# Mutating an antibody Fv against a DUF4440 domain-containing protein

The target is a DUF4440 domain-containing protein from Solirubrobacterales bacterium: MHESPEIEGLEQLRDVHVAALNDGDADAWAECFAADAVQMPPNMPANVGIDVIREWSRGFLGAFNAEFSLDPTEAVEAGPDWVIESGAYEIALTPNGGEGEPLRDHGKYITVYQREGERWKMARDIWNSDVPLPAQT

Starting Fv (heavy chain H: and light chain L:, each numbered sequentially): VH: QVQLQQSGAELMKPGASVKISCKATGYTSPATRMEWVKQRPGHGLEWIGEINPTSGKTNYNEKFKGKATFTADTSSNTAYMQLSSLTSEDSAVYYCARWRLVGGKGIDYWGQGTSVTVSS VL: DIKMTQSPSSMYASLGERVTITCKASQDIRFQLSWFQQKPGKSPKTLIYRATRLMDGVPSRFSGSGSGQDYSLTISSLEYEDMGIYYCLQSDFYPWTFGSGTKLEIK

In silico complex, binder last:
Amino acid sequence: MHESPEIEGLEQLRDVHVAALNDGDADAWAECFAADAVQMPPNMPANVGIDVIREWSRGFLGAFNAEFSLDPTEAVEAGPDWVIESGAYEIALTPNGGEGEPLRDHGKYITVYQREGERWKMARDIWNSDVPLPAQT
Amino acid sequence: QVQLQQSGAELMKPGASVKISCKATGYTSPATRMEWVKQRPGHGLEWIGEINPTSGKTNYNEKFKGKATFTADTSSNTAYMQLSSLTSEDSAVYYCARWRLVGGKGIDYWGQGTSVTVSS
Amino acid sequence: DIKMTQSPSSMYASLGERVTITCKASQDIRFQLSWFQQKPGKSPKTLIYRATRLMDGVPSRFSGSGSGQDYSLTISSLEYEDMGIYYCLQSDFYPWTFGSGTKLEIK
Repeated sequence: MHESPEIEGLEQLRDVHVAALNDGDADAWAECFAADAVQMPPNMPANVGIDVIREWSRGFLGAFNAEFSLDPTEAVEAGPDWVIESGAYEIALTPNGGEGEPLRDHGKYITVYQREGERWKMARDIWNSDVPLPAQT
Repeated sequence: QVQLQQSGAELMKPGASVKISCKATGYTSPATRMEWVKQRPGHGLEWIGEINPTSGKTNYNEKFKGKATFTADTSSNTAYMQLSSLTSEDSAVYYCARWRLVGGKGIDYWGQGTSVTVSS
Repeated sequence: DIKMTQSPSSMYASLGERVTITCKASQDIRFQLSWFQQKPGKSPKTLIYRATRLMDGVPSRFSGSGSGQDYSLTISSLEYEDMGIYYCLQSDFYPWTFGSGTKLEIK
């Protein structure tokens, strides 16, 4: 059984990250990333650098109201300035201003954290769904 | 260190409304929700619904839509539940509980409960 | 709504005995299950989250197990302080639903 390690300051970053999505705060979400970070959403090219990540985050949260949670299941320290974390995510998306059932997804992720002085930043973030693809026709 | 302090017991008449408060101390509201739970003898525990205290977004159990209304005041770190059109079936202990969105923990802290008694 | 069938509804057990309480969900809830203890006159206290994970400060004699639809709470060696009512909660699909509770009394 794997447990998420207690790493100084990292839980605060996870909290800010999750809160930003649930609050619709794209700038707070982007600020979780390092300036040269790479965000890798499924089924699209990577978002390279904080300016691209910020614009994508603004588009995403401008279009959807998100309900989001994280369950980190393993974190590996790779020297004093790096942590590699894997875990599970849950998300439900409702178009902003819309009604009806949210689009639900869940899956797994890897986030690479980099220490910058006394703070942690997300350097790499990749995720993909556990929801099966539709049957081929 | 985290504490949820609820308002005191209420004795109410049928048809009235009551507002229960839940003040959080020892944390701010990032990555959390406030859950509301009803407990009657013989009926166990029932989930009423939840509020994101920062965004104000709510999810209600359909059974309690129209009965319960959630609000939150971020400046005082307090969540509220209003129960309307009270009947004897609303006599219960009501709990607030914190839901953590990080770590898979679900509910990690409970308020002390607020007793509501609706006299006939 | 997901129905949670909790058993037994009540039981007596002796100090030091191994106790098992079960919850069965009406569908797969993917480990999204918590266990709570409620002592007389007190609010519930979380023991186990995500079916198997022990909440901080909870004695190691408590453990959770199960998957899919079938989940259990075990107390490896019953202590006097463990007397109370135990509830499960599923949190996979809204609305969240509780089991009916198990009253544990010590002979």

Nothing here was measured at the bench; all structures and outcomes are computed predictions.

## The heavy-chain loops and the target's helix

The first design changes H:Pro30 to Leu and H:Arg33 to Phe, and the pair is predicted to be very harmful. H:Pro30 only grazes target Ala19, while H:Arg33 hydrogen-bonds to target Asn22. A phenyl ring cannot replace that bond, but the model finds no reliable placement for the mutant, so the cause is open. The starting Fv remains the template, the best design so far and the one that receives the next mutations.

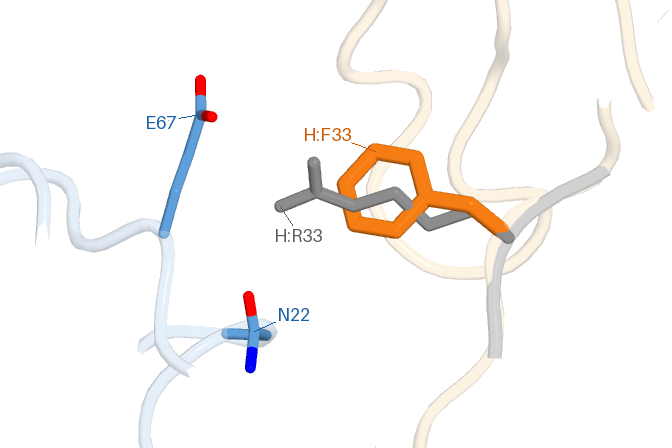
H:Arg33 to Phe overlaid on the template's pose near target Asn22 and Glu67, with the old side chain gray, the new one orange and target residues blue. Throughout, dashed lines are the polar contacts of just the one model drawn; some don't hold up in repeat predictions, and the text doesn't count them.

Next come H:Ala31 to Gly, H:Gly103 to Ser and L:Tyr94 to Phe, making a design far less likely to bind, by the model. H:Ala31 rests against target Asp15 and Val18, H:Gly103 makes a main-chain hydrogen bond with the backbone of target Leu70, and L:Tyr94 brushes target Glu67. Losing the alanine methyl or crowding the glycine's position could each hurt, though there is no trustworthy complex to inspect. The template stands.

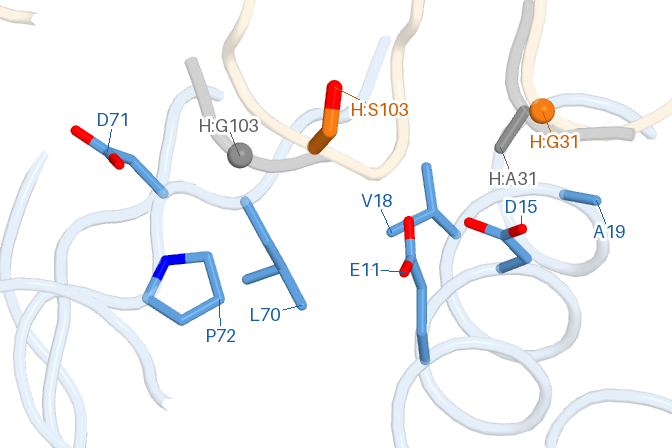
H:Ala31 to Gly and H:Gly103 to Ser overlaid on the template's pose, with target Asp15, Val18 and Leu70.

H:Thr54 to Arg, together with L:Tyr94 to His, is computed to be strongly favorable. The threonine simply lay against target Asp23; arginine keeps that contact and adds a salt bridge to the carboxylate. L:His94 is as marginal to target Glu67 as the tyrosine was. Elsewhere, H:Ser29 and H:Asn59 gain hydrogen bonds to target Asp15 and Glu67 respectively, and H:Pro30 settles onto target Ala19. The new charge pair is a plausible explanation, although neither mutation is tested alone. This design becomes the template.

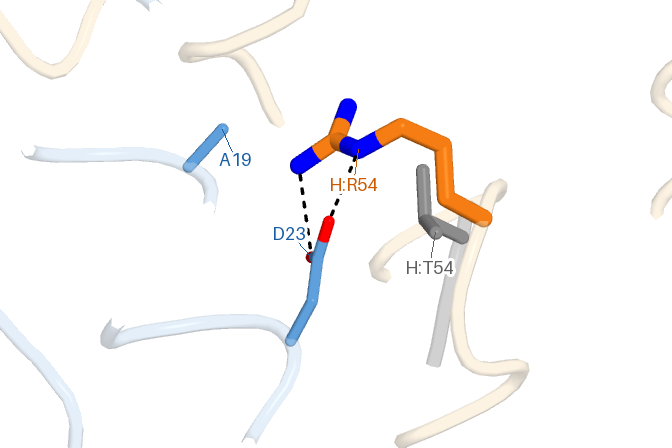
H:Thr54 to Arg beside target Ala19 and Asp23.

On this background, H:Pro30 to Leu and H:Arg33 to Phe are tried again, and are predicted to be very harmful. The proline now contacts target Asp15 and Ala19, and H:Arg33 supplements its bond to target Asn22 with packing and a salt bridge at target Glu67. The mutant has no dependable pose and is dropped. Apparently the improved template still cannot accommodate this pair.

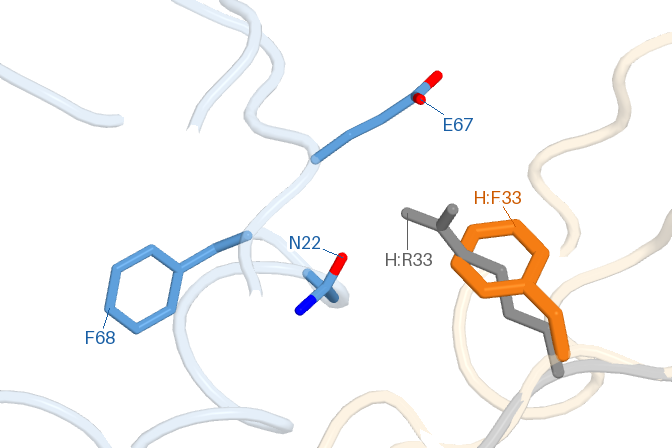
H:Arg33 to Phe overlaid on the template's pose, with target Asn22, Glu67 and Phe68.

Combining H:Ser29 to Gly, H:Ala31 to Gly and L:Arg53 to Glu is computed to be strongly unfavorable. The glycines remove side chains from residues that meet target Asp15 and Val18, and may loosen CDR-H1. The glutamate puts a negative charge where L:Arg53 had a salt bridge with target Asp71. Any of these might explain why the model cannot place this Fv reliably, and none is kept.

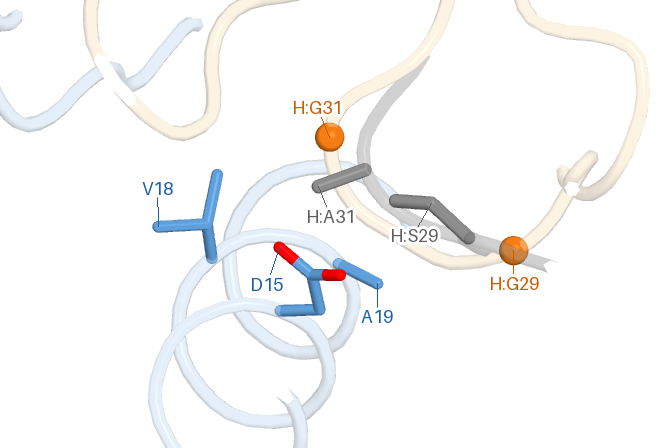
H:Ser29 to Gly and H:Ala31 to Gly overlaid on the template's pose, with target Asp15, Val18 and Ala19.

## CDR-H3, CDR-L1 and the target's strands

With H:Pro30 to Leu, H:Asn59 to Gly and H:Leu101 to Tyr, the Fv is less likely to bind, by the model. H:Tyr101 preserves the leucine's contacts with target Val18 and Ser69 and its backbone bond to target Leu70, while also reaching target Asn22 and hydrogen-bonding to target Glu67. H:Leu30 adds target Val16 to the proline's contacts. However, H:Gly59 gives up the bond to target Glu67, and both H:Ser29 and H:Arg33 lose their hydrogen bonds. The tyrosine may be competing with H:Arg33 for the same patch. The template is unchanged.

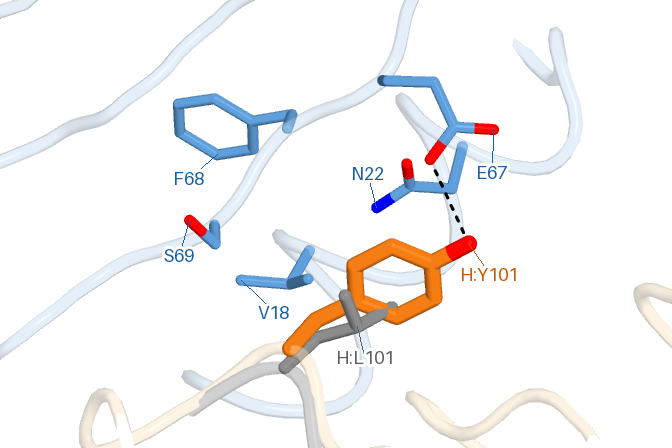
H:Leu101 to Tyr among target Val18, Asn22, Glu67 and Ser69.

The next design pairs H:Ser55 to Thr with L:Arg30 to Met, a change predicted to be very harmful. H:Ser55 only skims target Asn22 and Asp23. L:Arg30, despite lying near the like charge of target Arg104, forms a salt bridge with target Glu90 and both touches and hydrogen-bonds to target His106. Methionine offers length without charge or a hydrogen-bond donor, which makes it the likelier culprit. No convincing complex emerges, and the design is set aside.

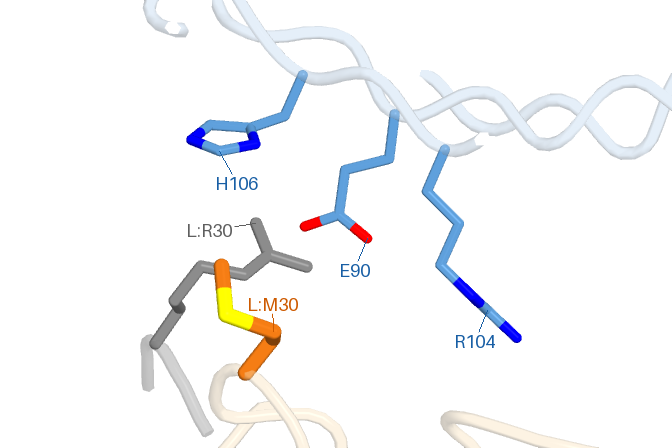
L:Arg30 to Met beside target Glu90, Arg104 and His106.

H:Asn59 to Arg plus H:Val102 to Ser is computed to be strongly unfavorable. H:Arg59 turns a hydrogen bond with target Glu67 into a salt bridge, but approaches the positive target Arg104, while H:Arg33 loses its hold on target Asn22 and Glu67. H:Val102 sat against target Val18 and Pro72; serine leaves the proline, picks up target Arg14 and hydrogen-bonds to target Asp15. The new polar contacts probably fail to repay the lost nonpolar packing and the disturbed neighbors. Neither mutation is retained.

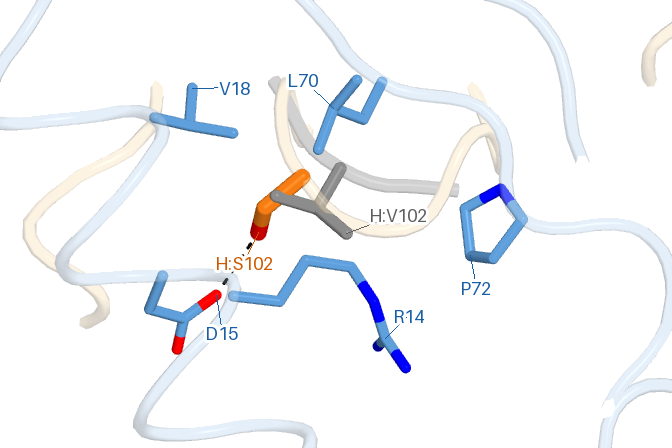
H:Val102 to Ser with target Arg14, Asp15, Val18 and Pro72.

Taken together, H:Pro30 to Leu, H:Gly106 to Thr and L:Ser91 to Asn are predicted to be helpful. Direct contacts do not explain this: the leucine touches the helix more lightly than proline did, and the other positions have no stable target contact before or after. The effect may be indirect, since H:Lys105 and L:Arg50 gain salt bridges to target Glu90 and the lysine also meets target Ser69. Meanwhile, H:Arg100 loses its salt bridge to target Asp15, and L:Arg30 its hydrogen bond to target His106. All three mutations enter the template.

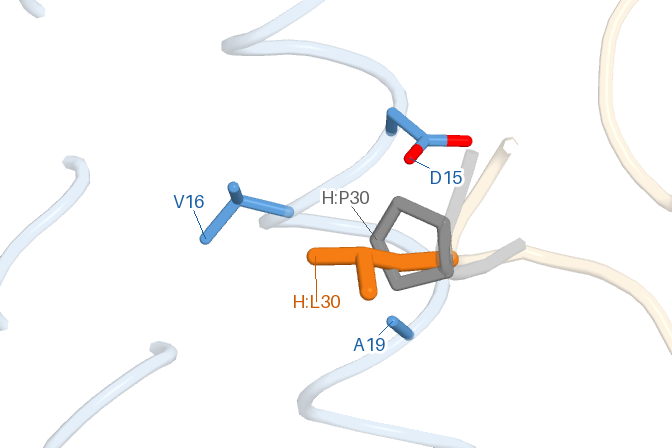
H:Pro30 to Leu next to target Asp15, Val16 and Ala19.

Changing H:Ser29 to Leu and L:Arg30 to Ala leaves the Fv far less likely to bind, by the model. Neither new side chain keeps a steady contact. Alanine removes a positive charge near target Arg104, but the serine's hydrogen bond to target Asp15 also goes. The whole pose shifts, taking H:Ala31 off target Val18 and giving H:Arg54 a salt bridge to target Asp25. Any relief from repulsion seems too small to compensate, so the template stays.

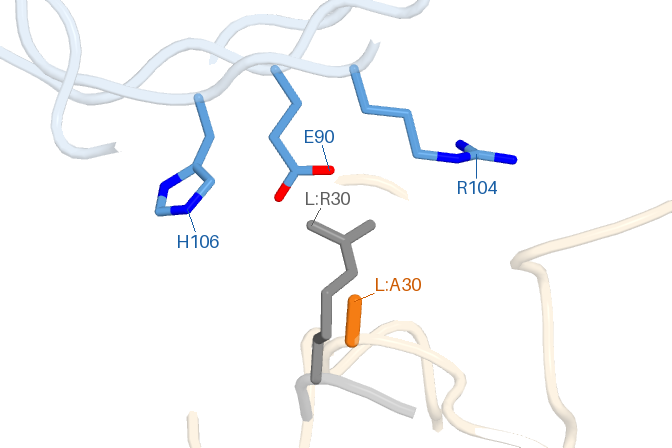
L:Arg30 to Ala near target Glu90, Arg104 and His106.

## CDR-H1 and the base of CDR-H3

A design carrying H:Arg33 to Phe and H:Trp99 to Leu is computed to be favorable. In this template H:Arg33 merely grazes target Glu67, so there is little to lose, and the phenyl ring lies against target Asn22. H:Ala31 gains contact with target Ala19, although the links from H:Ser29, H:Leu101 and H:Lys105 to target Asp15, Val18 and Glu90, respectively, disappear. Neither H:Trp99 nor H:Leu99 steadily touches the target.

This becomes the template, and it contains the H:Leu30 and H:Phe33 pair that fared so badly before. The smaller H:Leu99 may make room for the ring, or H:Thr106 and L:Asn91 may have altered its surroundings.

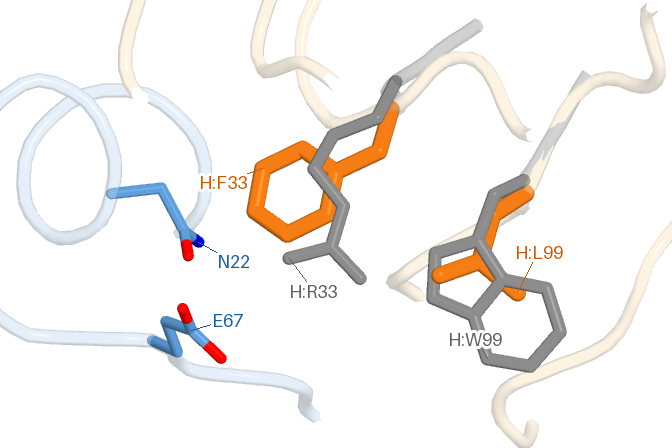
H:Arg33 to Phe and H:Trp99 to Leu, with target Asn22 and Glu67.

H:Ala31 to Thr, with the framework mutation L:Tyr49 to Lys, is predicted to be harmful. Threonine still meets target Asp15 and Val18 but no longer target Ala19, and both it and H:Leu30 lose their backbone hydrogen bonds to target Asp15. The light-chain position makes no lasting contact either way. H:Arg100 regains salt bridges to target Glu11 and Asp15, evidently not enough. A branched side chain may hold CDR-H1 off the helix, and the design is not adopted.

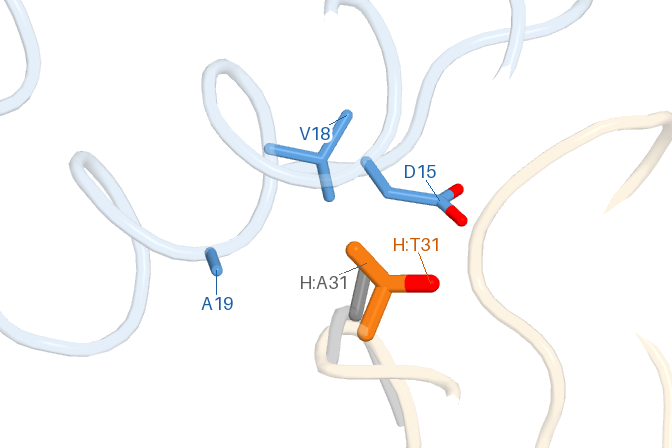
H:Ala31 to Thr with target Asp15, Val18 and Ala19.

## CDR-L2 and the surface around target Asp71

Mutating H:Phe33 to Tyr and L:Arg50 to Glu makes binding far less likely, by the model. The first adds a hydroxyl to the ring that rests on target Asn22. The second reverses a charge at the fringe of target Asp71 and Glu90, where even a lightly touching glutamate could be repelled. Without a credible pose the two effects cannot be examined, and both mutations are discarded.

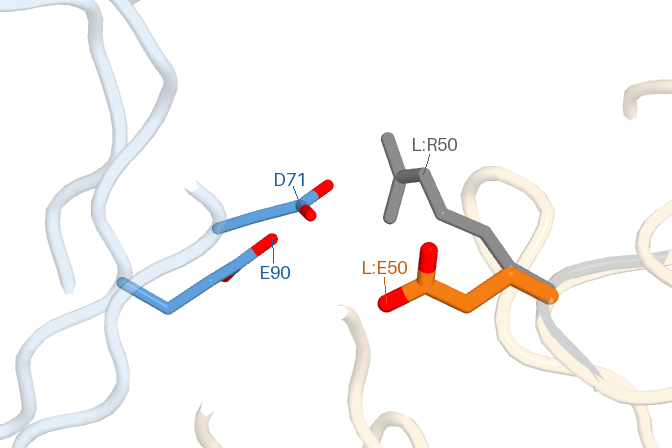
L:Arg50 to Glu overlaid on the template's pose, with target Asp71 and Glu90.

H:Gly103 to Asp with L:Asp56 to Asn is computed to be strongly unfavorable. L:Asp56 has no regular partner on the target, whereas H:Gly103 bonds to the backbone of target Leu70. Aspartate there would add bulk and bring negative charge close to target Asp71. That remains an inference, as the mutant's placement is uncertain. The template holds.

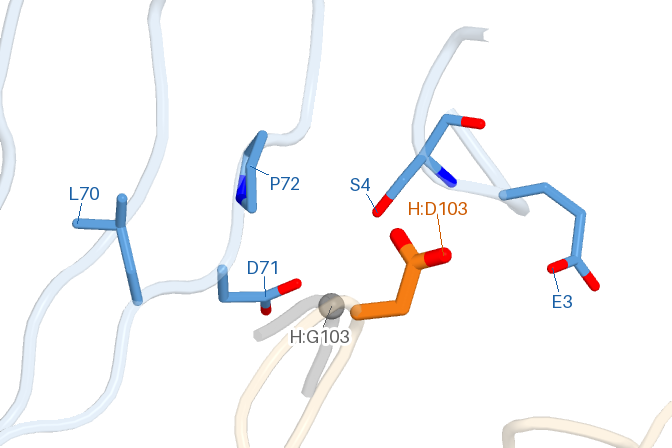
H:Gly103 to Asp overlaid on the template's pose, with target Leu70, Asp71 and Pro72.

The combination of H:Leu30 to Tyr and L:Arg53 to Tyr is predicted to be very harmful. H:Leu30 bonds to target Asp15 through its backbone, which tyrosine could in principle also do. The salt bridge from L:Arg53 to target Asp71, however, needs a positive charge. Its loss is a reasonable suspect, though the model gives no firm pose, and the template is kept.

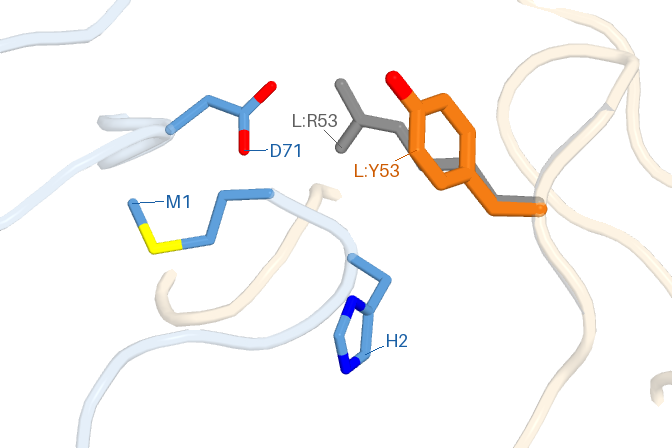
L:Arg53 to Tyr overlaid on the template's pose, with target Met1, His2 and Asp71.

## The whole interface

The best design overall carries H:Leu30, H:Phe33, H:Arg54, H:Leu99, H:Thr106, L:Asn91 and L:His94, and by the model it is far more likely to bind than the starting Fv.

Its sequence is: VH: QVQLQQSGAELMKPGASVKISCKATGYTSLATFMEWVKQRPGHGLEWIGEINPRSGKTNYNEKFKGKATFTADTSSNTAYMQLSSLTSEDSAVYYCARLRLVGGKTIDYWGQGTSVTVSS VL: DIKMTQSPSSMYASLGERVTITCKASQDIRFQLSWFQQKPGKSPKTLIYRATRLMDGVPSRFSGSGSGQDYSLTISSLEYEDMGIYYCLQNDFHPWTFGSGTKLEIK

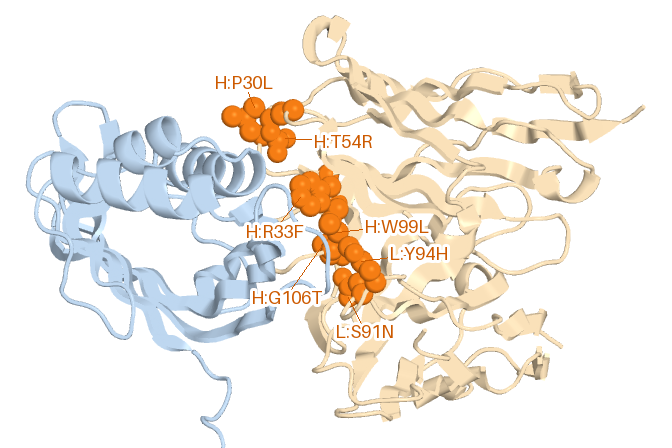
The final complex, with the target pale blue, the Fv pale orange and side chains that differ from the start as orange spheres.

The predictions favor a CDR-H3 that pairs with the target's strand, with H:Leu101 and H:Gly103 bonding to the backbone of target Leu70 and nonpolar H:Val102 lying against target Arg14, Val18 and Pro72. Along the helix, they favor a small H:Ala31, CDR-H1 backbone bonds to target Asp15 and, given suitable neighbors, H:Phe33 against target Asn22.

Around that center, the preferred side chains complement the target's charges. H:Arg54, H:Lys57, L:Arg53 and L:Arg30 pair with target Asp23, Glu67, Asp71 and Glu90 respectively, while L:Asp92 meets target Arg104. The amides of H:Asn52, H:Asn59 and L:Gln32 add hydrogen bonds.

The model disfavors designs that strip the light-chain arginines, put acids near target Asp71, replace H:Ala31 or H:Gly103, or make H:Val102 polar. Because every mutation was tested in company, these preferences are inferred, and H:Phe33 shows how much they can depend on the surrounding residues.